User: The target is a UspA domain-containing protein from Bacillus.

Target sequence: MRSIIVPIDGSRQSLAALRFAITIAKALGDELVLLSVHGSSQILGENMLRDAAAIAGQEGVPYRTKVRVGGNPTIEISFEANDPDVRCIVMGLRGSGSDAASGKTLGSVSQGLLQLVKCPITFVPYGD

Starting minibinder sequence: MSQVELLKKFAEENGYEFHEVPEEDPSLEGFLFKGLSEEQAEFVAEAFSEKRPGAEIKAYKDMVYASLEKDDKKAYEDLLEALKEAAKQ

Computed backbone of the complex, before any changes:
């Protein structure tokens, strides 16, 4: 069973990415890896995943949660994506603190991942 | 030759991928090396941390990430030394 990494930062875009990833995971029989990267707190990282986990569970999609603490979010996501069982990353175009008005620029984490990961990345824009 | 060029040259000589990673803090520069053995990666992180307590360095599988202050030449030298020592192992 392959996996889809879904970085979760509490933003509307990350939840939109999650919903798209659920559609893919159901179609392909994949597991979701709900990933939070928090600068300093395991507990706050876990809290950030609560709503995402509830959504995946309600949809009946296999999932696991992962919290990575510290460092550079781009690096932590790239570490998880190094697993050969990862099919792709599905993520928002920008992270937390962004809004629809700033949809003109790719977020710094998204830009960094383009140079570091070799698996496909799906970016889910705000608004459909 | 700059300190960054020395790191890149070492990576190329050893067949490691070398990536410069943008940091949010503009005084910092991040580096990711790929293709080490797990033992080498763990050695680099441990050796560098012993010389520089509190340093931002992580090993994960075949990878090592370090974040260094751009103007701290000694940090670059210590990282290169740790990498060289790991390659001898």
């Amino acid at each position: 069973m392959r996996s889809i990494i879904v970085p979760i930062d509490g933003s509307r875009q990350s939840l939109a990415a999650l919903r798209f990833a659920i559609t893919i995971a159901k179609a392909l029989g994949d597991e979701l890896v709900l990933l939070s990267v928090h600068g300093s707190s395991q507990i706050l990282g876990e809290n950030m995943l609560r709503d995402a986990a509830a959504i995946a569970g309600q949809e009946g999609v296999p999932y696991r949660t992962k919290v990575r603490v510290g460092g550079n979010p781009t690096i932590e996501i790239s570490f998880e994506a190094n697993d050969p069982d990862v099919r792709c990353i599905v993520m928002g175009l920008r992270g937390s603190g962004s809004d629809a008005a700033s949809g003109k620029t790719l977020g710094s984490v998204s830009q960094g991942l383009l140079q570091l990961v070799k698996c496909p990345i799906t970016f889910v824009p705000y608004g459909d | 030759m700059s300190q960054v060029e020395l790191l890149k040259k070492f990576a190329e000589e050893n067949g490691y991928e070398f990536h410069e990673v943008p940091e949010e803090d503009p005084s910092l520069e991040g580096f990711l090396f790929k293709g080490l053995s797990e033992e080498q990666a763990e050695f680099v992180a441990e050796a560098f941390s012993e010389k520089r307590p509190g340093a931002e360095i992580k090993a994960y599988k075949d990878m090592v990430y370090a974040s260094l202050e751009k103007d701290d030449k000694k940090a670059y030298e210590d990282l290169l030394e740790a990498l060289k020592e790991a390659a001898k192992q």

Expert: The structures and binding effects discussed here are all computed predictions, not measurements.

User: What does p.Leu32Met + p.Glu56Arg + p.Tyr65Ala do to the binder?

Expert: It is predicted to weaken binding, so the starting design remains the parent. On binder strand 2, Met32 rests against target Ile75, Phe79 and Leu116 as leucine does. Ala65 on strand 4 still meets target Ile75, probably covering less of it than tyrosine, and loop residue 56 loses a faint contact with target Gly71.

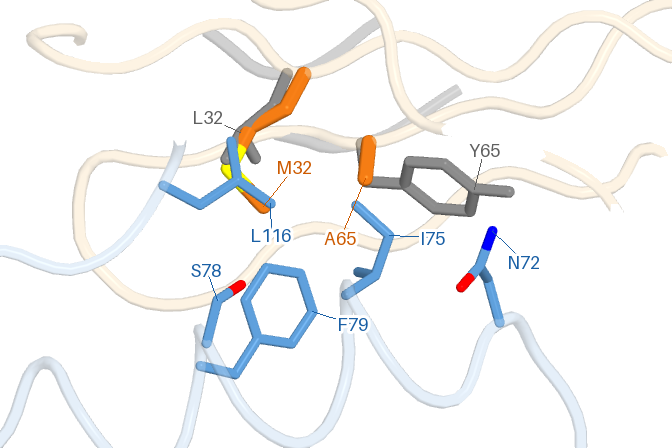
Mutations p.Leu32Met + p.Tyr65Ala near target Ile75, Phe79 and Leu116, with old side chains gray, new ones orange and target residues blue. These views use one predicted model apiece and draw its polar contacts as dashes; only those that persist from model to model count as bonds in the text.

User: What about p.Lys58Val + p.Tyr60Pro + p.Met63Ile?

Expert: Predicted affinity decreases sharply, and no reliable bound arrangement emerges. In the parent, these residues on strands 3 and 4 gather around target Phe79. Binder Lys58 also forms a salt bridge with target Glu76 and a hydrogen bond to the backbone of target Val69. Valine's side chain can make neither, and proline may distort the strand.

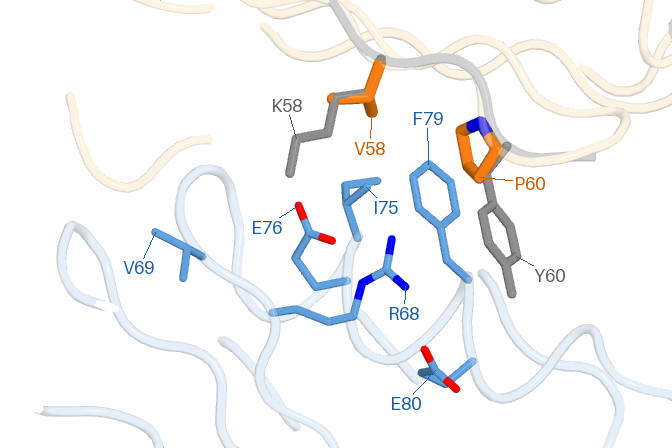
Mutations p.Lys58Val + p.Tyr60Pro, overlaid on the parent's pose, with target Val69, Glu76 and Phe79.

User: How does p.Glu20Gln fare?

Expert: It is predicted to be tolerated, with essentially no change, and is not carried forward. Either residue at this strand 1 position only grazes target Gln115, suggesting that its charge matters little.

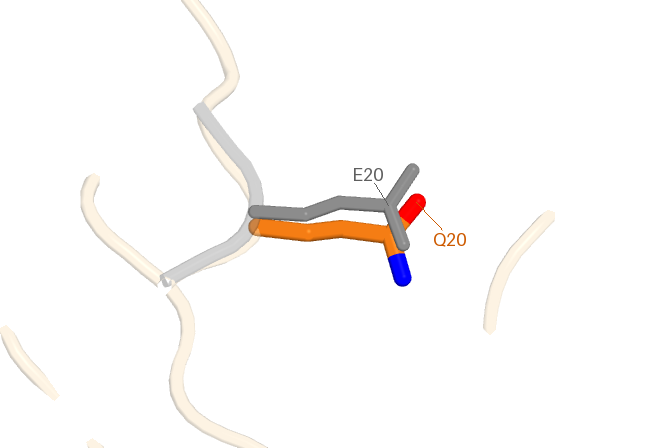
Mutation p.Glu20Gln, with no target residue near enough to draw.

User: And p.Val21His + p.Met63Tyr?

Expert: The pair is predicted to be severely damaging, and the mutant cannot be placed on the target with confidence. The parent's Val21, on strand 1, nestles against target Ile75 and Leu116, while its Met63 lies against target Phe79 and Asn82. Histidine may be too polar for the first site, or either ring too bulky.

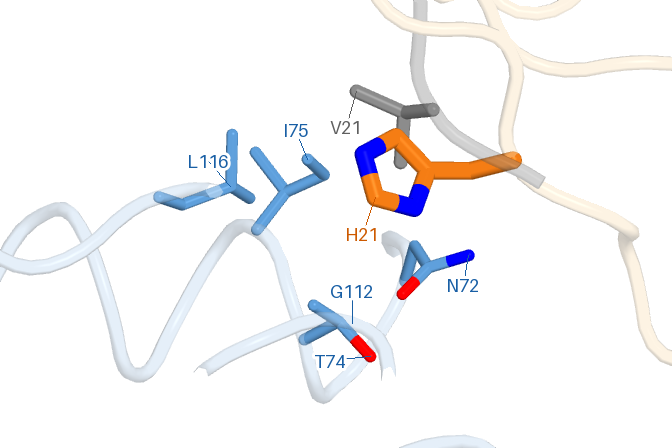
Mutation p.Val21His beside target Ile75, Gly112 and Leu116.

User: What happens with p.Glu56Lys?

Expert: This mutant is expected to be a weaker binder. Its loop no longer brushes target Gly71, and binder Lys58 loses its hydrogen bond to the backbone of target Val69. Reversing a nearby charge may unsettle that lysine, even though position 56 itself hardly meets the target.

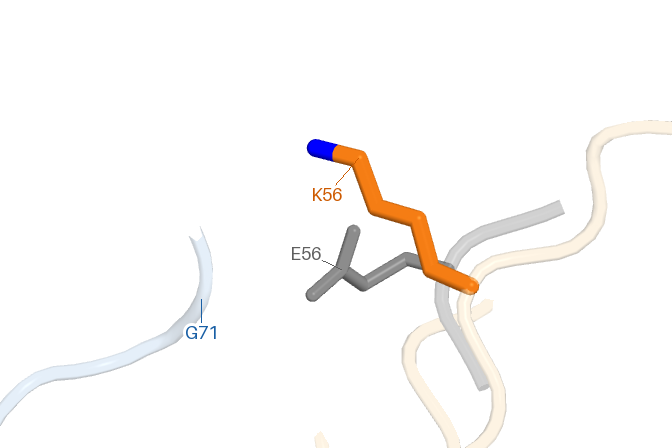
Mutation p.Glu56Lys near target Gly71.

User: What is the effect of p.Pro22Tyr?

Expert: It is predicted to strengthen binding, and this mutant becomes the parent. The loop residue keeps its backbone hydrogen bond to target Asn72 and now also leans on target Ser108. The larger side chain probably helps by covering surface that proline cannot reach.

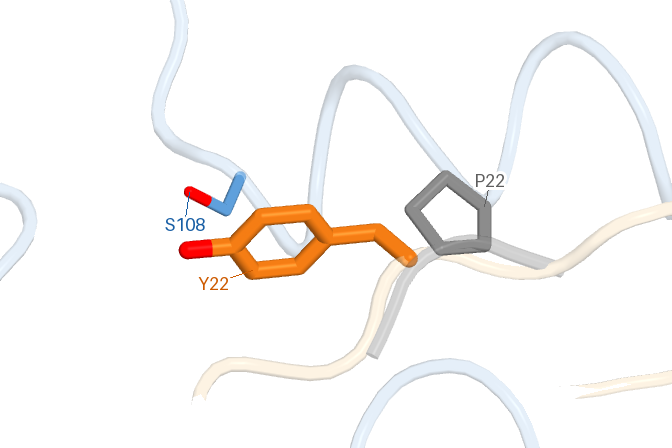
Mutation p.Pro22Tyr beside target Ser108.

User: How about p.Glu23Asp + p.Leu32Pro?

Expert: The predicted effect is strongly negative, with no dependable model of the complex. The parent's loop residue Glu23 hydrogen-bonds to target Asn72, which the shorter aspartate might miss. Proline lacks the backbone NH used in strand pairing, so it could disrupt the strand that presents binder Leu32 to target Ile75, Phe79 and Leu116.

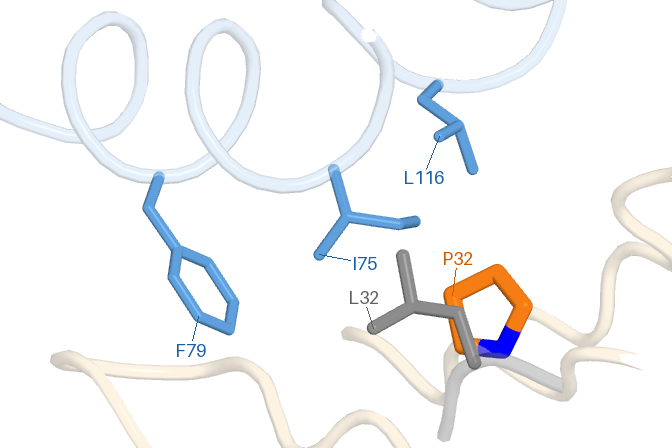
Mutation p.Leu32Pro with target Ile75, Phe79 and Leu116.

User: What does p.Tyr22Leu + p.Glu23Leu do?

Expert: It is predicted to weaken binding greatly. The binder loop gives up its hydrogen bonds to target Asn72 and the tyrosine's contact with target Ser108, while binder Leu32 leaves target Ile75. New hydrogen bonds join binder Glu24, Tyr60 and Asp62 to target Ser108, Arg68 and Asn82, respectively. They suggest a shifted fit that does not make up for the losses.

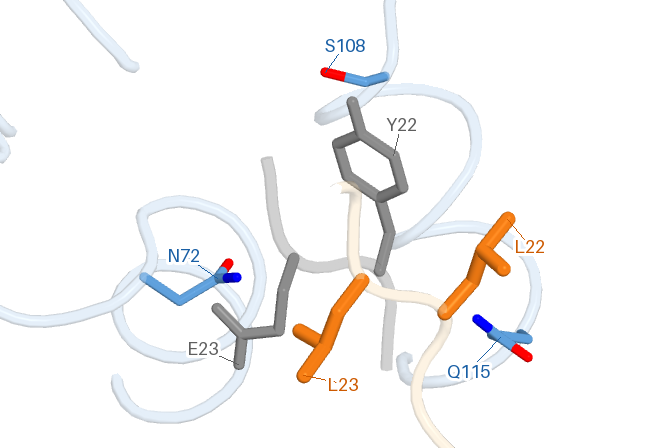
Mutations p.Tyr22Leu + p.Glu23Leu near target Asn72, Ser108 and Gln115.

User: And p.His19Phe + p.Leu32Lys + p.Lys61Ala?

Expert: Predicted affinity decreases. Phe19 on strand 1 touches target Leu116 as histidine does, and loop position 61 stays peripheral. Lys32 keeps target Ile75 but loses Phe79, and hydrogen-bonds to the Leu116 backbone, while binder Lys34 switches from that backbone to target Asn82. A charge on this hydrophobic patch is a plausible cost, though it is not tested alone.

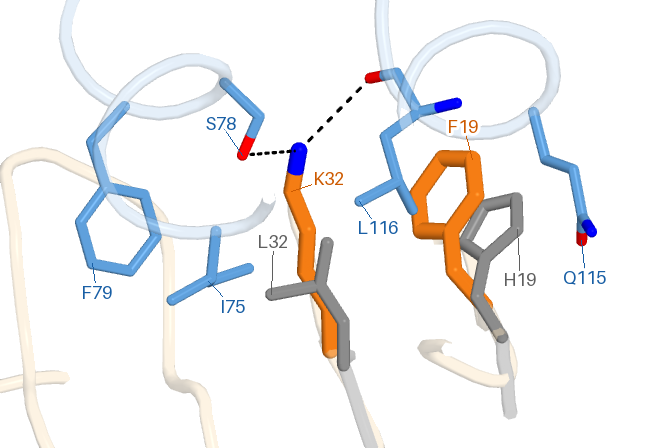
Mutations p.His19Phe + p.Leu32Lys with target Ile75, Phe79 and Leu116.

User: What comes of p.His19Ala + p.Lys58Arg + p.Tyr65Lys?

Expert: The mutant is expected to be a far weaker binder, and its placement is uncertain. The parent's His19 and Tyr65 lie against target Leu116 and Ile75, respectively, so removing both rings may leave that surface poorly covered. Arg58 keeps the positive charge, but whether it could stand in for lysine remains unresolved.

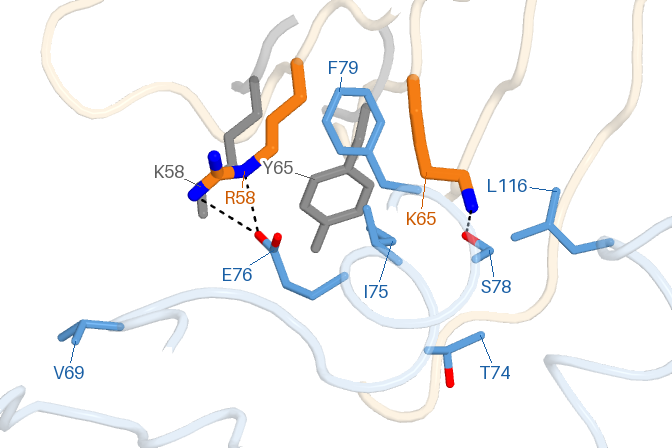
Mutations p.Lys58Arg + p.Tyr65Lys near target Val69, Ile75, Glu76 and Phe79.

User: What about p.Leu32Phe + p.Ser37Thr + p.Ser67Ala?

Expert: The combination is predicted to be advantageous, and all three mutations enter the parent. Phe32 sits against target Phe79 and Leu116, giving up Ile75, and may benefit from pairing aromatic rings. Neither loop position 37 nor strand 4 position 67 has a lasting target contact, before or after.

Elsewhere, binder His19 gains contact with target Gln115, and binder Lys61 forms a salt bridge with target Asp83. Binder Lys34 trades its hydrogen bond to the target's Leu116 backbone for contact with Asn82. No single mutation can be given the credit.

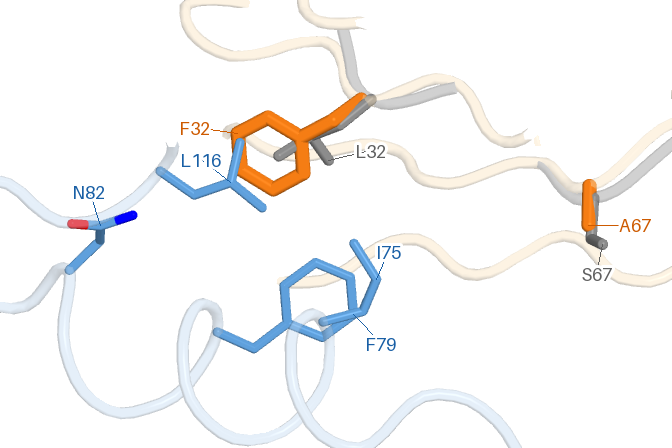
Mutations p.Leu32Phe + p.Ser67Ala with target Ile75, Phe79, Asn82 and Leu116.

User: How does p.Tyr22Thr + p.Lys61Asn + p.Tyr65Val compare?

Expert: It is predicted to be highly damaging, leaving no trustworthy bound structure. Neutral Asn61 cannot keep the salt bridge with target Asp83. Threonine and valine may also be too short to replace the tyrosines against target Ser108 and Ile75.

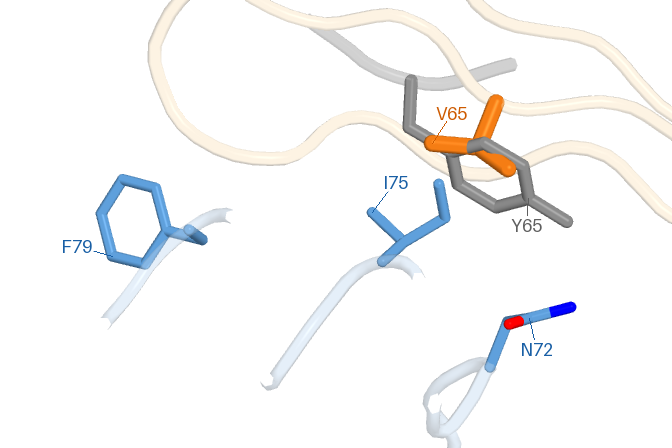
Mutation p.Tyr65Val beside target Asn72, Ile75 and Phe79.

User: What happens with p.Tyr60His + p.Ala86Gly?

Expert: Predicted affinity increases, making this mutant the parent. On strand 3, His60 preserves the ring contact with target Phe79 and adds a hydrogen bond to that residue's backbone. Position 86, in binder helix 3, makes no stable target contact in either form. Histidine is therefore the likelier contributor, although the two mutations are not separated.

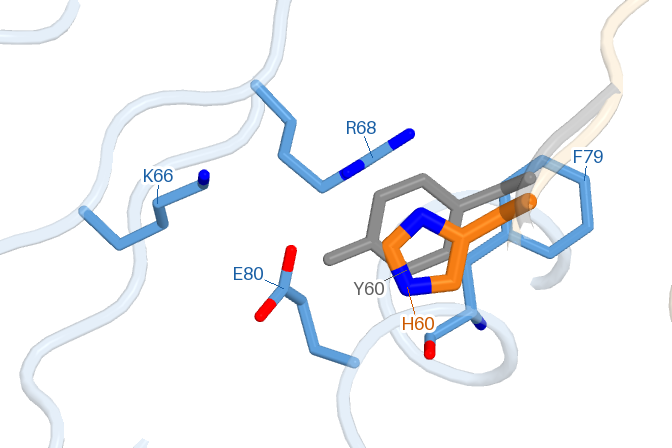
Mutation p.Tyr60His near target Arg68, Phe79 and Glu80.

User: And p.Glu17Asp + p.Val21Glu?

Expert: These strand 1 mutations have a strongly negative predicted effect, and the binder finds no convincing position. Glu21 would put a charge where valine meets the target's hydrophobic Ile75 and Leu116, which is usually costly. Shortening binder Glu17 might also alter its salt bridge with target Lys118.

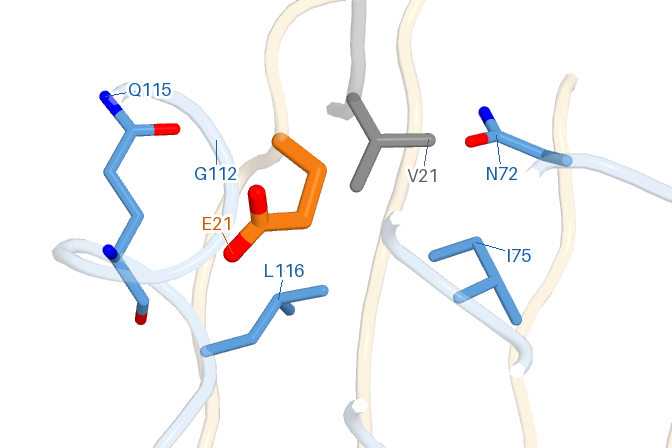
Mutation p.Val21Glu with target Ile75, Gly112 and Leu116.

User: What is the effect of p.Glu17Arg + p.Tyr22Trp + p.Phe32Tyr?

Expert: Together they are predicted to weaken binding. Arg17 exchanges the salt bridge with target Lys118 for a hydrogen bond to the backbone of target Gln115. Tyr32 holds on to target Leu116 but loses Phe79, whereas Trp22 retains the contacts with target Asn72 and Ser108. Binder Lys34 gains a hydrogen bond to target Asn82, and binder Lys58 sits near the similarly charged target Arg68. Poorer charge pairing and the lost aromatic contact could both contribute.

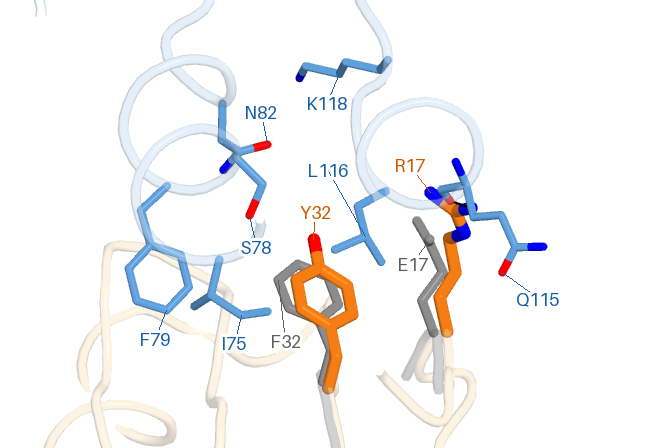
Mutations p.Glu17Arg + p.Phe32Tyr near target Phe79, Gln115, Leu116 and Lys118.

User: How about p.Glu17Asp + p.Glu56Gln + p.Lys58Tyr?

Expert: This mutant is expected to be a much weaker binder, so the parent stays. Asp17 still pairs with target Lys118, while Gln56 loses the light touch on target Gly71. Tyr58 remains against target Phe79 but forfeits the salt bridge with target Glu76 and the bond to the target's Val69 backbone, plausibly the main cost. Binder Glu20 also loses a backbone hydrogen bond to target Gln115. A new bond from binder His19 to the Gln115 backbone, and contact between binder Phe32 and target Ile75, apparently do not compensate.

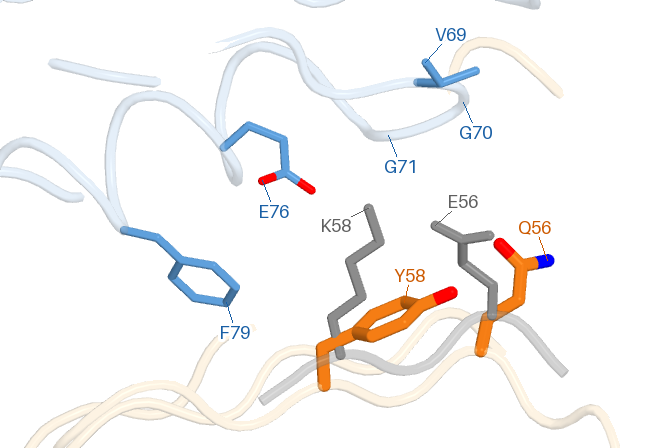
Mutations p.Glu56Gln + p.Lys58Tyr with target Val69, Gly71, Glu76 and Phe79.

User: Which design is best overall?

Expert: The one carrying p.Pro22Tyr + p.Leu32Phe + p.Ser37Thr + p.Tyr60His + p.Ser67Ala + p.Ala86Gly. It is expected to be a far stronger binder than the starting design, and its interface is modeled with confidence.

Its sequence: MSQVELLKKFAEENGYEFHEVYEEDPSLEGFFFKGLTEEQAEFVAEAFSEKRPGAEIKAHKDMVYAALEKDDKKAYEDLLEALKEGAKQ

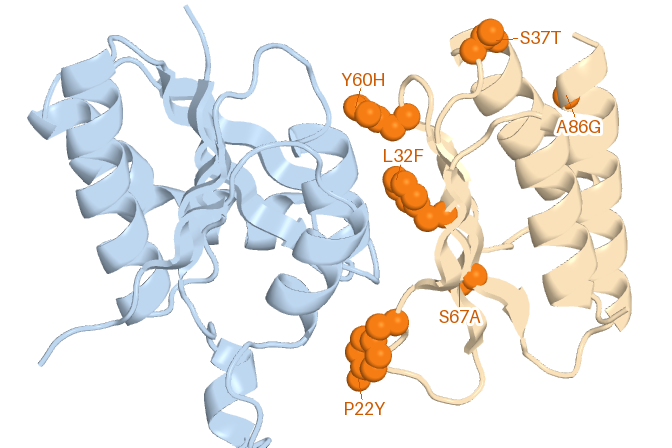
The whole final complex, with the target pale blue, the binder pale orange and side chains that differ from the start as orange spheres.

User: What does this target want from a binder?

Expert: The predictions favor hydrophobic and ring-shaped side chains over target Ile75, Phe79 and Leu116. The binder supplies a compact Val21 and a flexible Met63 alongside His19, Phe32 and Tyr65, while its His60 combines ring contact with a hydrogen bond.

Around that patch, they favor complementary charges: binder Lys58 with target Glu76, an acid at binder position 17 with target Lys118, and binder Lys61 with target Asp83. In the loop after strand 1, an aromatic residue at 22 reaches target Ser108, while its backbone and binder Glu23 hydrogen-bond to target Asn72.

The predictions argue against charged or bulky polar residues at binder position 21, lysine at 32, a positive charge at 56, an uncharged residue at 58, small replacements for Tyr65 and proline in the contacting strands. Apart from lysine at 56, these warnings are inferred from mutants with several changes, so each is less certain on its own.